Designing a minibinder against a bacterial pyrophosphokinase

The target is bacterial 2-amino-4-hydroxy-6-hydroxymethyldihydropteridine pyrophosphokinase.

Target sequence: MKPQFTAYLSIGSNKGDKRENLNQAIDCLNQHKRIQVLGVSSFYRTQPQNFEDQDWFVNAALKVKTPAEPGELLDILKQIENSLDKEGKAFRFGPRIIDLDIILFQDMVLKTDHLEIPHPRMQERCFVLRPMCDIGADIIHPVLKKTPGQLLQRIEKQTSQEVILLE

Starting binder: MESLAEMFKRGVKEKKGKLMNEIAEVLKEEDYYLYKLLKDKIRSDFSEEEYEEIVERLEKLEQ

Co-folded model of the target and the binder:
């Protein structure tokens, strides 16, 4: 029996049918032999901060179980991103550009030339923290020693980041 | 000809996300790590350290 790891992912899209893009990515994850999706947050509408010409995002967080090490998980996420991008460029379904990022992997603290875990500056990003509260209220950030809710509370008064529940 | 690093600096200064997306499309095939780093920064604020790291990596790509 291979070891099974718990990881938390962020997912986002700001082009095409954004909600459907997230649904398609989640379906790809569920169909992948090495990934089991354990939880999906609500979807949120979020606004990029610093660029005047960018459309809003749909963001969510995912809890997954996997035997994959962090590097292999990253490769799987890259493959899913690329697969959906190619389908969207066929123009039958419109753009299918999605971003999948590893936020947390077990309680690991890891930095290589290719990957950083915990995701850098997640504690400053409401579009990460708010969805994480839905599926990982009890998770402790392995460096900051705080839950997503505690981190979110710290920055709410400092920021104008809008994260609005999308139904 | 404007380098990728110069395009990045200009896009940040002028707040032009389309310029960031153009750079990202080039990076998607050339350097996936830098692509993800750039896509993350389109969504959020830059720290000075992150800005400098992106510039350095873009300059290395162009040698």
């Amino acid at each position: 029996m291979k070891p099974q790891f718990t990881a938390y992912l962020s997912i986002g899209s700001n082009k095409g049918d954004k909600r459907e893009n997230l649904n398609q990515a989640i379906d790809c994850l569920n169909q992948h032999k090495r990934i089991q999706v354990l939880g999906v947050s609500s979807f949120y509408r979020t606004q990029p901060q610093n660029f005047e010409d960018q459309d809003w995002f749909v963001n969510a967080a995912l809890k997954v179980k996997t035997p994959a090490e962090p590097g292999e998980l990253l490769d799987i996420l890259k493959q899913i991103e690329n697969s959906l991008d190619k389908e969207g460029k066929a123009f039958r379904f419109g753009p299918r550009i999605i971003d999948l990022d590893i936020i947390l992997f077990q309680d690991m603290v890891l930095k290589t030339d290719h990957l950083e875990i915990p995701h850098p500056r997640m504690q400053e990003r409401c579009f990460v923290l708010r969805p994480m509260c839905d599926i990982g209220a009890d998770i402790i950030h392995p460096v900051l020693k705080k839950t997503p809710g505690q981190l979110l509370q710290r920055i709410e008064k400092q920021t104008s980041q809008e994260v609005i529940l999308l139904e | 000809m404007e380098s990728l690093a110069e395009m990045f600096k200009r896009g940040v200064k002028e707040k032009k996300g389309k310029l960031m997306n153009e750079i990202a499309e080039v990076l998607k095939e050339e350097d996936y790590y830098l692509y993800k780093l750039l896509k993350d920064k389109i969504r959020s604020d830059f720290s000075e350290e992150e800005y400098e790291e992106i510039v350095e990596r873009l300059e290395k790509l162009e040698q």

All structures and effects on binding here are computed predictions, not measurements.

What happens with glutamate in place of the binder's Lys16 and glutamine in place of its Tyr32? The lysine only grazes the target, while the tyrosine rests against target Lys78 and hydrogen-bonds to Glu81. The result is a large predicted loss, so the starting design remains the current lead. No reliable pose emerges, though the tyrosine's contacts suggest it is the one missed.

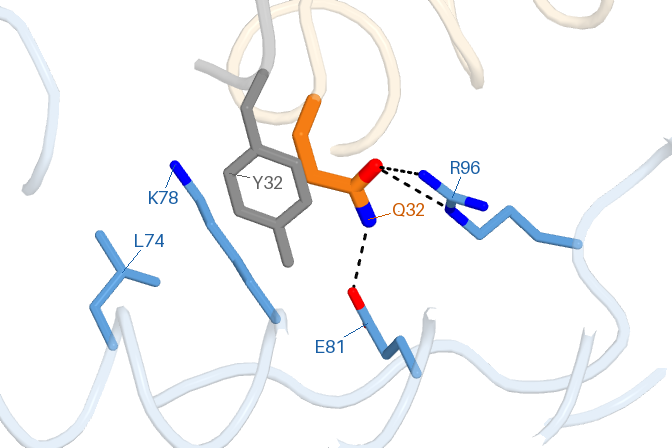
Glutamine (orange) in place of binder Tyr32 (gray), with target Leu74, Lys78 and Glu81 in blue. Each close-up shows one of several predicted models, with close polar atoms joined by dashes; only those that persist from model to model count as bonds in the text.

How about tryptophan in place of Lys28 and arginine in place of Lys39? The first lysine forms a salt bridge with target Asp85, and the second hardly reaches Asp99. The pair is predicted to boost binding greatly and is carried forward. The tryptophan lies against target Lys78, Glu81, Asn82 and Arg96, while the arginine pairs with Asp99, hydrogen-bonds to Asn14 and touches Phe57 and Pro95. Both the broad ring and the branched cation may contribute.

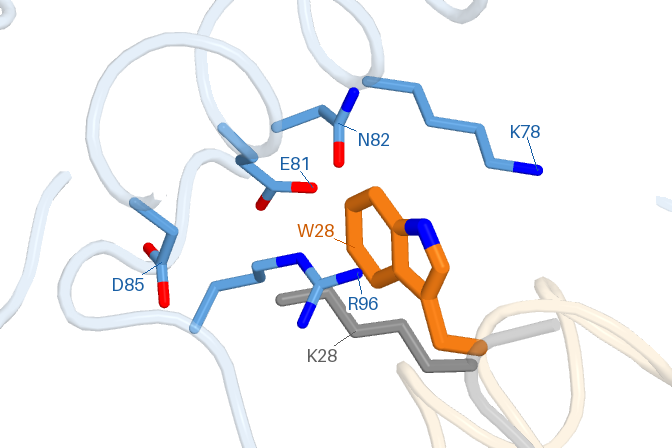
Tryptophan in place of binder Lys28, near target Lys78, Glu81, Asn82, Asp85 and Arg96.

What follows from alanine in place of that Arg39 and serine in place of Arg43? The latter arginine lies against target Phe57 and Phe127 and pairs with Asp101. Predicted binding falls sharply. No dependable pose remains, perhaps because such short side chains cannot reach the target's aspartates and rings.

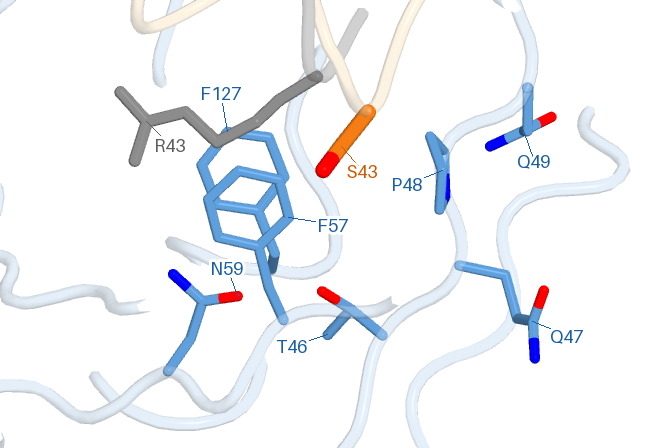
Serine in place of binder Arg43, near target Phe57, Asn59 and Phe127.

What does aspartate in place of Glu25 do, together with asparagine in place of Ser47? The glutamate touches Phe93 and Gly94 in a target loop, and the serine has no lasting contact. This step brings a predicted gain and becomes the current lead. The shorter acid adds a hydrogen bond to the Gly94 backbone, a possible reason, while the asparagine brushes target Arg121.

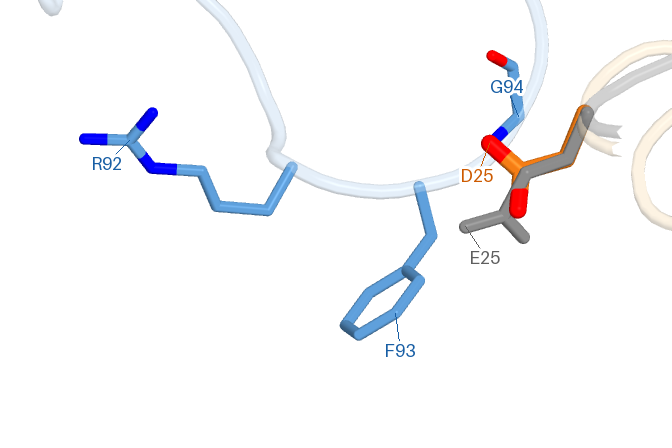
Aspartate in place of binder Glu25, beside target Arg92, Phe93 and Gly94.

How does the binder fare with aspartate in place of Tyr33 and glutamine in place of Arg43? The tyrosine covers target Asp113, His114 and Leu115, and the arginine still pairs with Asp101. A large loss is predicted. The aspartate hydrogen-bonds to target His114 and the glutamine to Thr46 and Asn59, while binder Asp25 lets go of target Gly94. These contacts do not single out a cause.

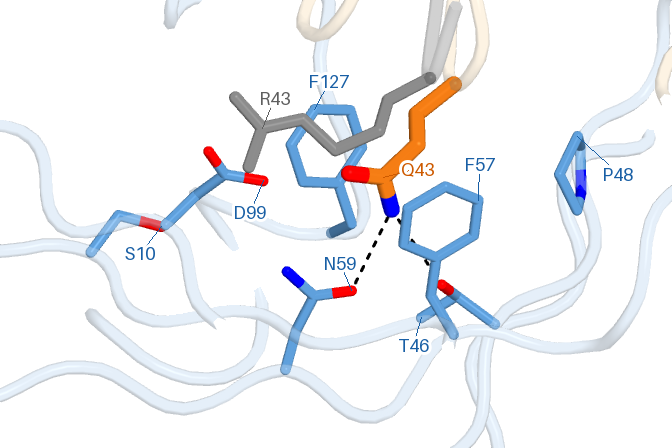
Glutamine in place of binder Arg43, near target Thr46, Phe57, Asn59 and Phe127.

What about glutamate in place of Asn21, which touches target Pro95, and glycine in place of Asp40, which pairs with target Arg125? They are predicted to diminish binding greatly. The glutamate engages target Lys15 and Gln54, but the glycine holds nothing and may loosen the binder's third helix.

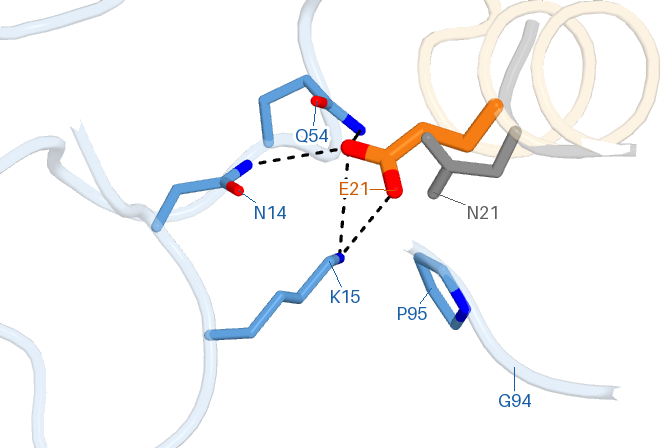
Glutamate in place of binder Asn21, near target Lys15, Gln54 and Pro95.

What comes of methionine in place of Lys18 and leucine in place of both Tyr33 and Arg39? The old residues meet target Asp53, the stretch around His114, and Asp99, respectively. The predicted loss is large. The first two positions keep their contacts, but Leu39 cannot form the salt bridge to Asp99 or the hydrogen bond to target Asn14, which probably hurts.

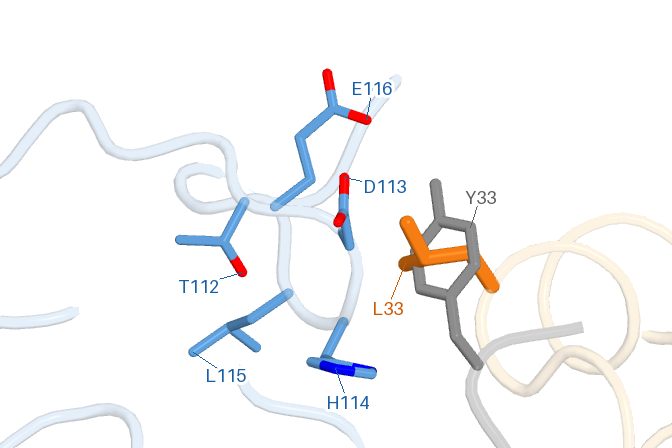
Leucine in place of binder Tyr33, beside target Asp113, His114 and Leu115.

And leucine in place of Arg43, valine in place of Ser44 and tryptophan in place of Glu50? The original side chains make polar bonds to target Asp101, Arg125 and Arg121, respectively. Modelled binding drops steeply. The pose shifts, the leucine meets target Phe51, and the tryptophan finds no steady partner. Losing those polar bonds together may let the binder slide.

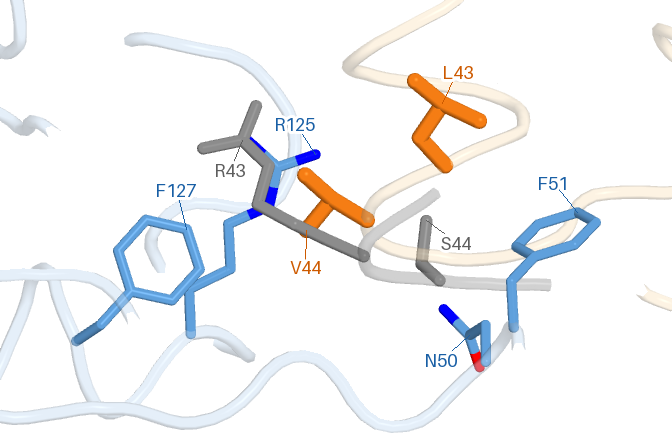
Leucine and valine in place of binder Arg43 and Ser44, near target Phe51, Arg125 and Phe127, with the old binder laid onto the new pose.

What if the binder has serine in place of Gly17, proline in place of Arg43 and arginine in place of Glu50? The glycine's backbone hydrogen-bonds to target Asp53 and Gln54, and the others pair with Asp101 and Arg121. The answer is a large predicted loss. The binder cannot be reliably placed; proline may distort its helix, and the new arginine may repel target Arg121.

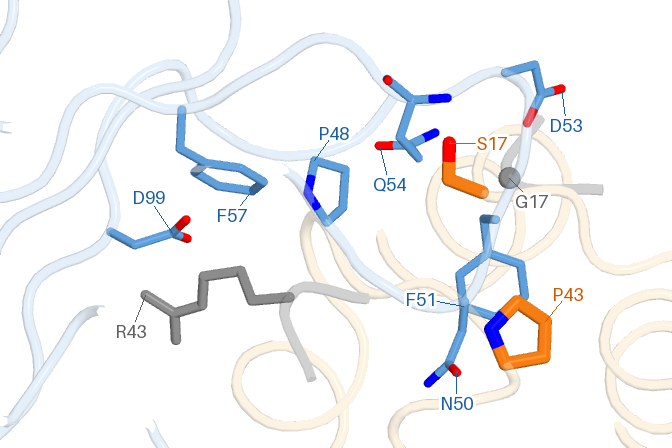
Proline and serine in place of binder Arg43 and Gly17, laid onto the earlier pose near target Asp53, Gln54 and Phe57.

How do glutamine in place of Asn21 and methionine in place of Trp28 compare? The asparagine touches target Pro95, and the tryptophan spans a target helix and Arg96. Binding is predicted to diminish sharply. The glutamine only skims target Lys15 and the methionine keeps just Arg96, suggesting that a flexible chain cannot cover the ring's patch.

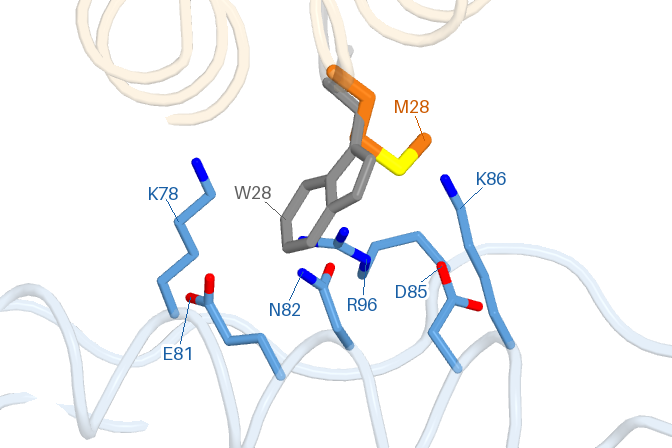
Methionine in place of binder Trp28, near target Lys78, Glu81, Asn82 and Arg96.

What is the effect of asparagine in place of Lys36 and alanine in place of Asp40? The lysine bridges target Glu81 and Asp101 and hydrogen-bonds to the Leu100 backbone, while the aspartate pairs with Arg125. A large predicted loss follows. The asparagine hydrogen-bonds only to Asp101 and the alanine scarcely makes contact, so the target's charges are probably less well compensated.

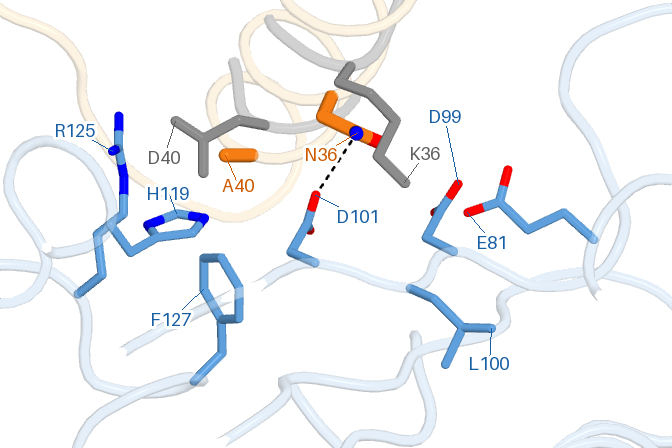
Asparagine and alanine in place of binder Lys36 and Asp40, near target Glu81, Asp101 and Arg125.

What happens with aspartate in place of Asn21, glutamine in place of Arg43 and isoleucine in place of Phe46? The asparagine touches target Pro95, the arginine meets Phe57, Phe127 and Asp101, and the phenylalanine makes little contact. The three are predicted to boost binding and join the current lead. The aspartate pairs with target Lys15 and hydrogen-bonds to Gln54. The glutamine stays against both rings and trades the salt bridge for hydrogen bonds to target Thr46 and Asn59, while the isoleucine remains marginal. The new polar bonds may explain the gain, though no replacement is tested alone.

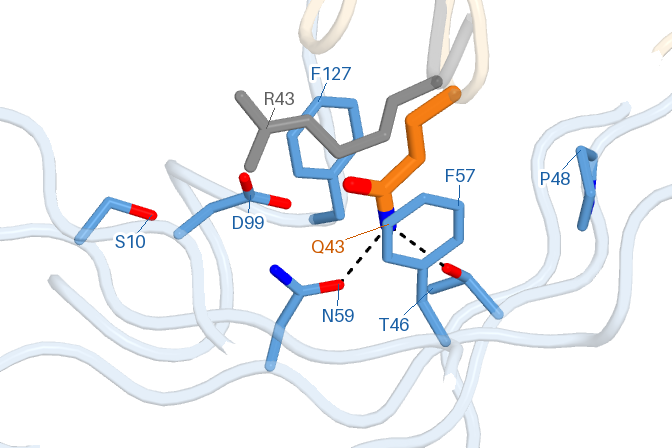
Glutamine in place of binder Arg43, among target Thr46, Phe57, Asn59 and Phe127.

What about tyrosine in place of both Arg39 and Ile46, with asparagine in place of Arg57? The first arginine holds target Asn14 and Asp99, the isoleucine grazes Asn50 and Phe51, and the second arginine hydrogen-bonds to the Asp113 backbone. Predicted binding is much weaker. Binder Tyr39 hydrogen-bonds to Asp99 but brings no charge, and binder Asn57 loses contact; either could matter.

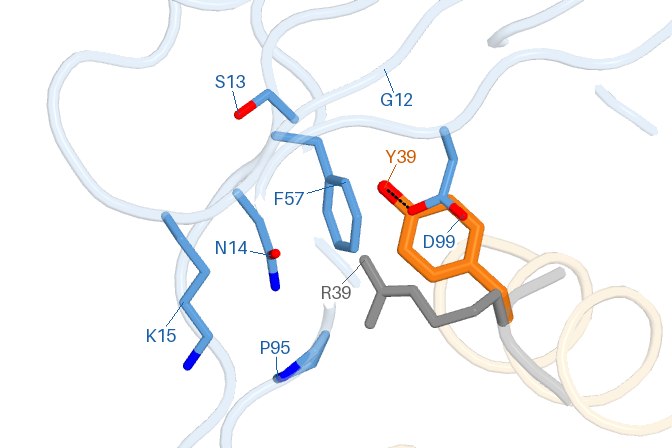
Tyrosine in place of binder Arg39, near target Asn14, Phe57 and Asp99.

Where do aspartate in place of Tyr33, phenylalanine in place of Lys41 and valine in place of Ile42 take the design? The tyrosine touches target Asp113 and His114, the lysine sits near the like charges of Arg121 and Arg125, and the isoleucine meets Phe51, Gln54 and Phe57. Predicted binding is about unchanged, so the current lead stays. The aspartate bonds to target His114, and the valine touches Pro48 and Phe51. Relief from repulsion may offset contacts lost elsewhere.

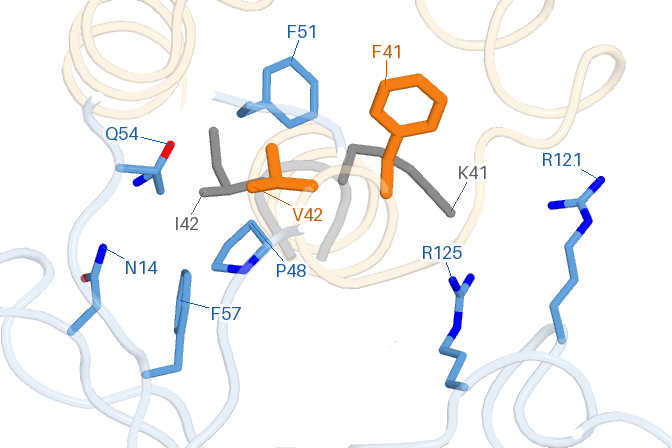
Valine and phenylalanine in place of binder Ile42 and Lys41, near target Pro48, Phe51 and Arg125.

What results from leucine in place of Asp40 and isoleucine in place of Glu50? These acids pair with target Arg125 and Arg121. The prediction holds about level, and neither replacement is kept. The leucine settles against target His119, Arg125 and Phe127, so nonpolar contact may compensate for the missing salt bridges.

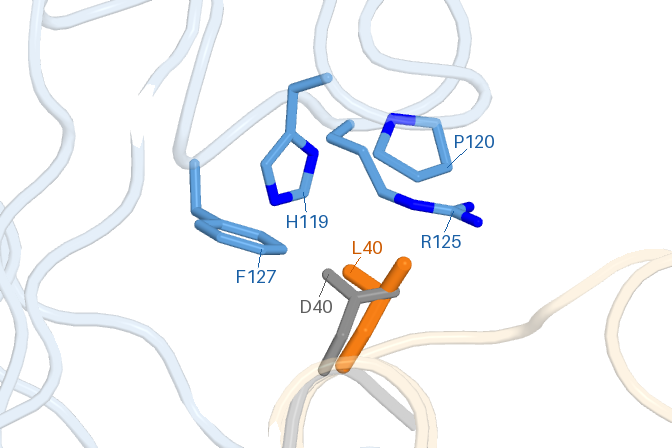
Leucine in place of binder Asp40, near target His119, Arg125 and Phe127.

How about arginine in place of Tyr32 and aspartate in place of Tyr33? The first ring meets target Leu74, Lys78 and Glu81, the second Asp113 and His114. This step gives a large predicted loss. The arginine pairs with Glu81 but leaves Leu74, and the aspartate retains only His114. Since Asp33 is tolerated in another combination, losing the binder's Tyr32 seems the likelier cause.

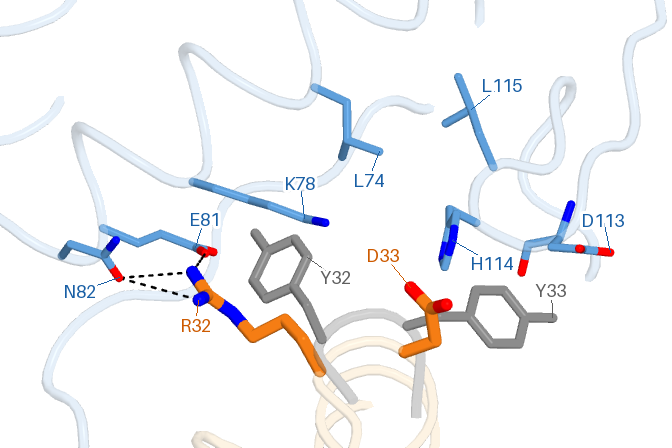
Arginine and aspartate in place of binder Tyr32 and Tyr33, near target Leu74, Glu81 and His114.

What follows from glutamate in place of both Asp25 and Tyr33? The aspartate touches target Phe93 and Gly94, and the tyrosine Asp113 and His114. The pair is predicted to diminish binding. Binder Glu25 keeps its contacts and adds a hydrogen bond, but Glu33 hardly touches the target, perhaps repelled by its Asp113.

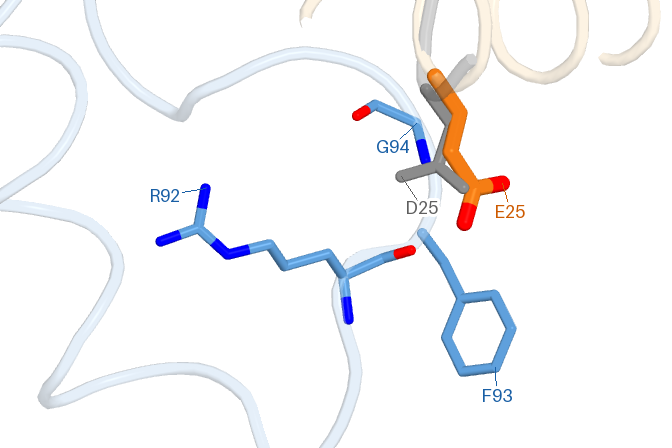
Glutamate in place of binder Asp25, beside target Arg92, Phe93 and Gly94.

The best design overall carries Asp21, Asp25, Trp28, Arg39, Gln43, Ile46 and Asn47, with a confidently modelled interface and a large predicted gain over the start.

Final binder: MESLAEMFKRGVKEKKGKLMDEIADVLWEEDYYLYKLLRDKIQSDINEEEYEEIVERLEKLEQ

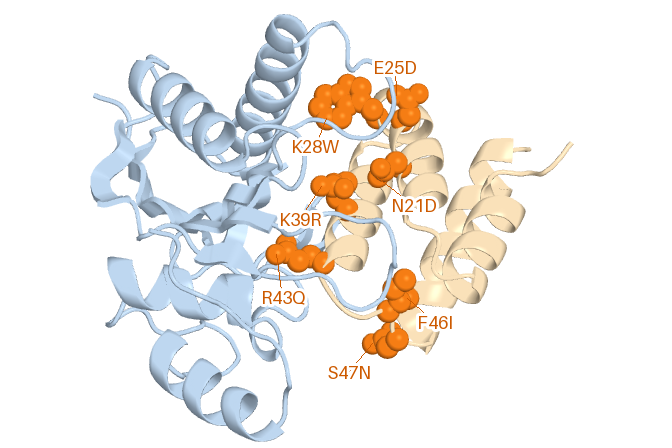
The whole final complex, with the target pale blue, the binder pale orange and the changed side chains as orange spheres.

The predictions favor aromatic rings at binder positions 28 and 32, against the target helix bearing Lys78 and Glu81. They favor lysine at 36 and arginine at 39, facing target Glu81, Asp99 and Asp101, and short acids at 21 and 25, beside the target's Lys15 and Gly94 loops. Position 43 suits glutamine or arginine, long enough to lie against target Phe57 and Phe127 while making polar bonds. Position 40 accepts aspartate or leucine, and position 33 varies with context.

Because the replacements come in groups, the cautions are inferences. The predictions disfavor removing the charges at 36 and 39 or the rings at 28 and 32, shrinking position 40 to glycine or alanine, and putting serine, leucine or proline at 43.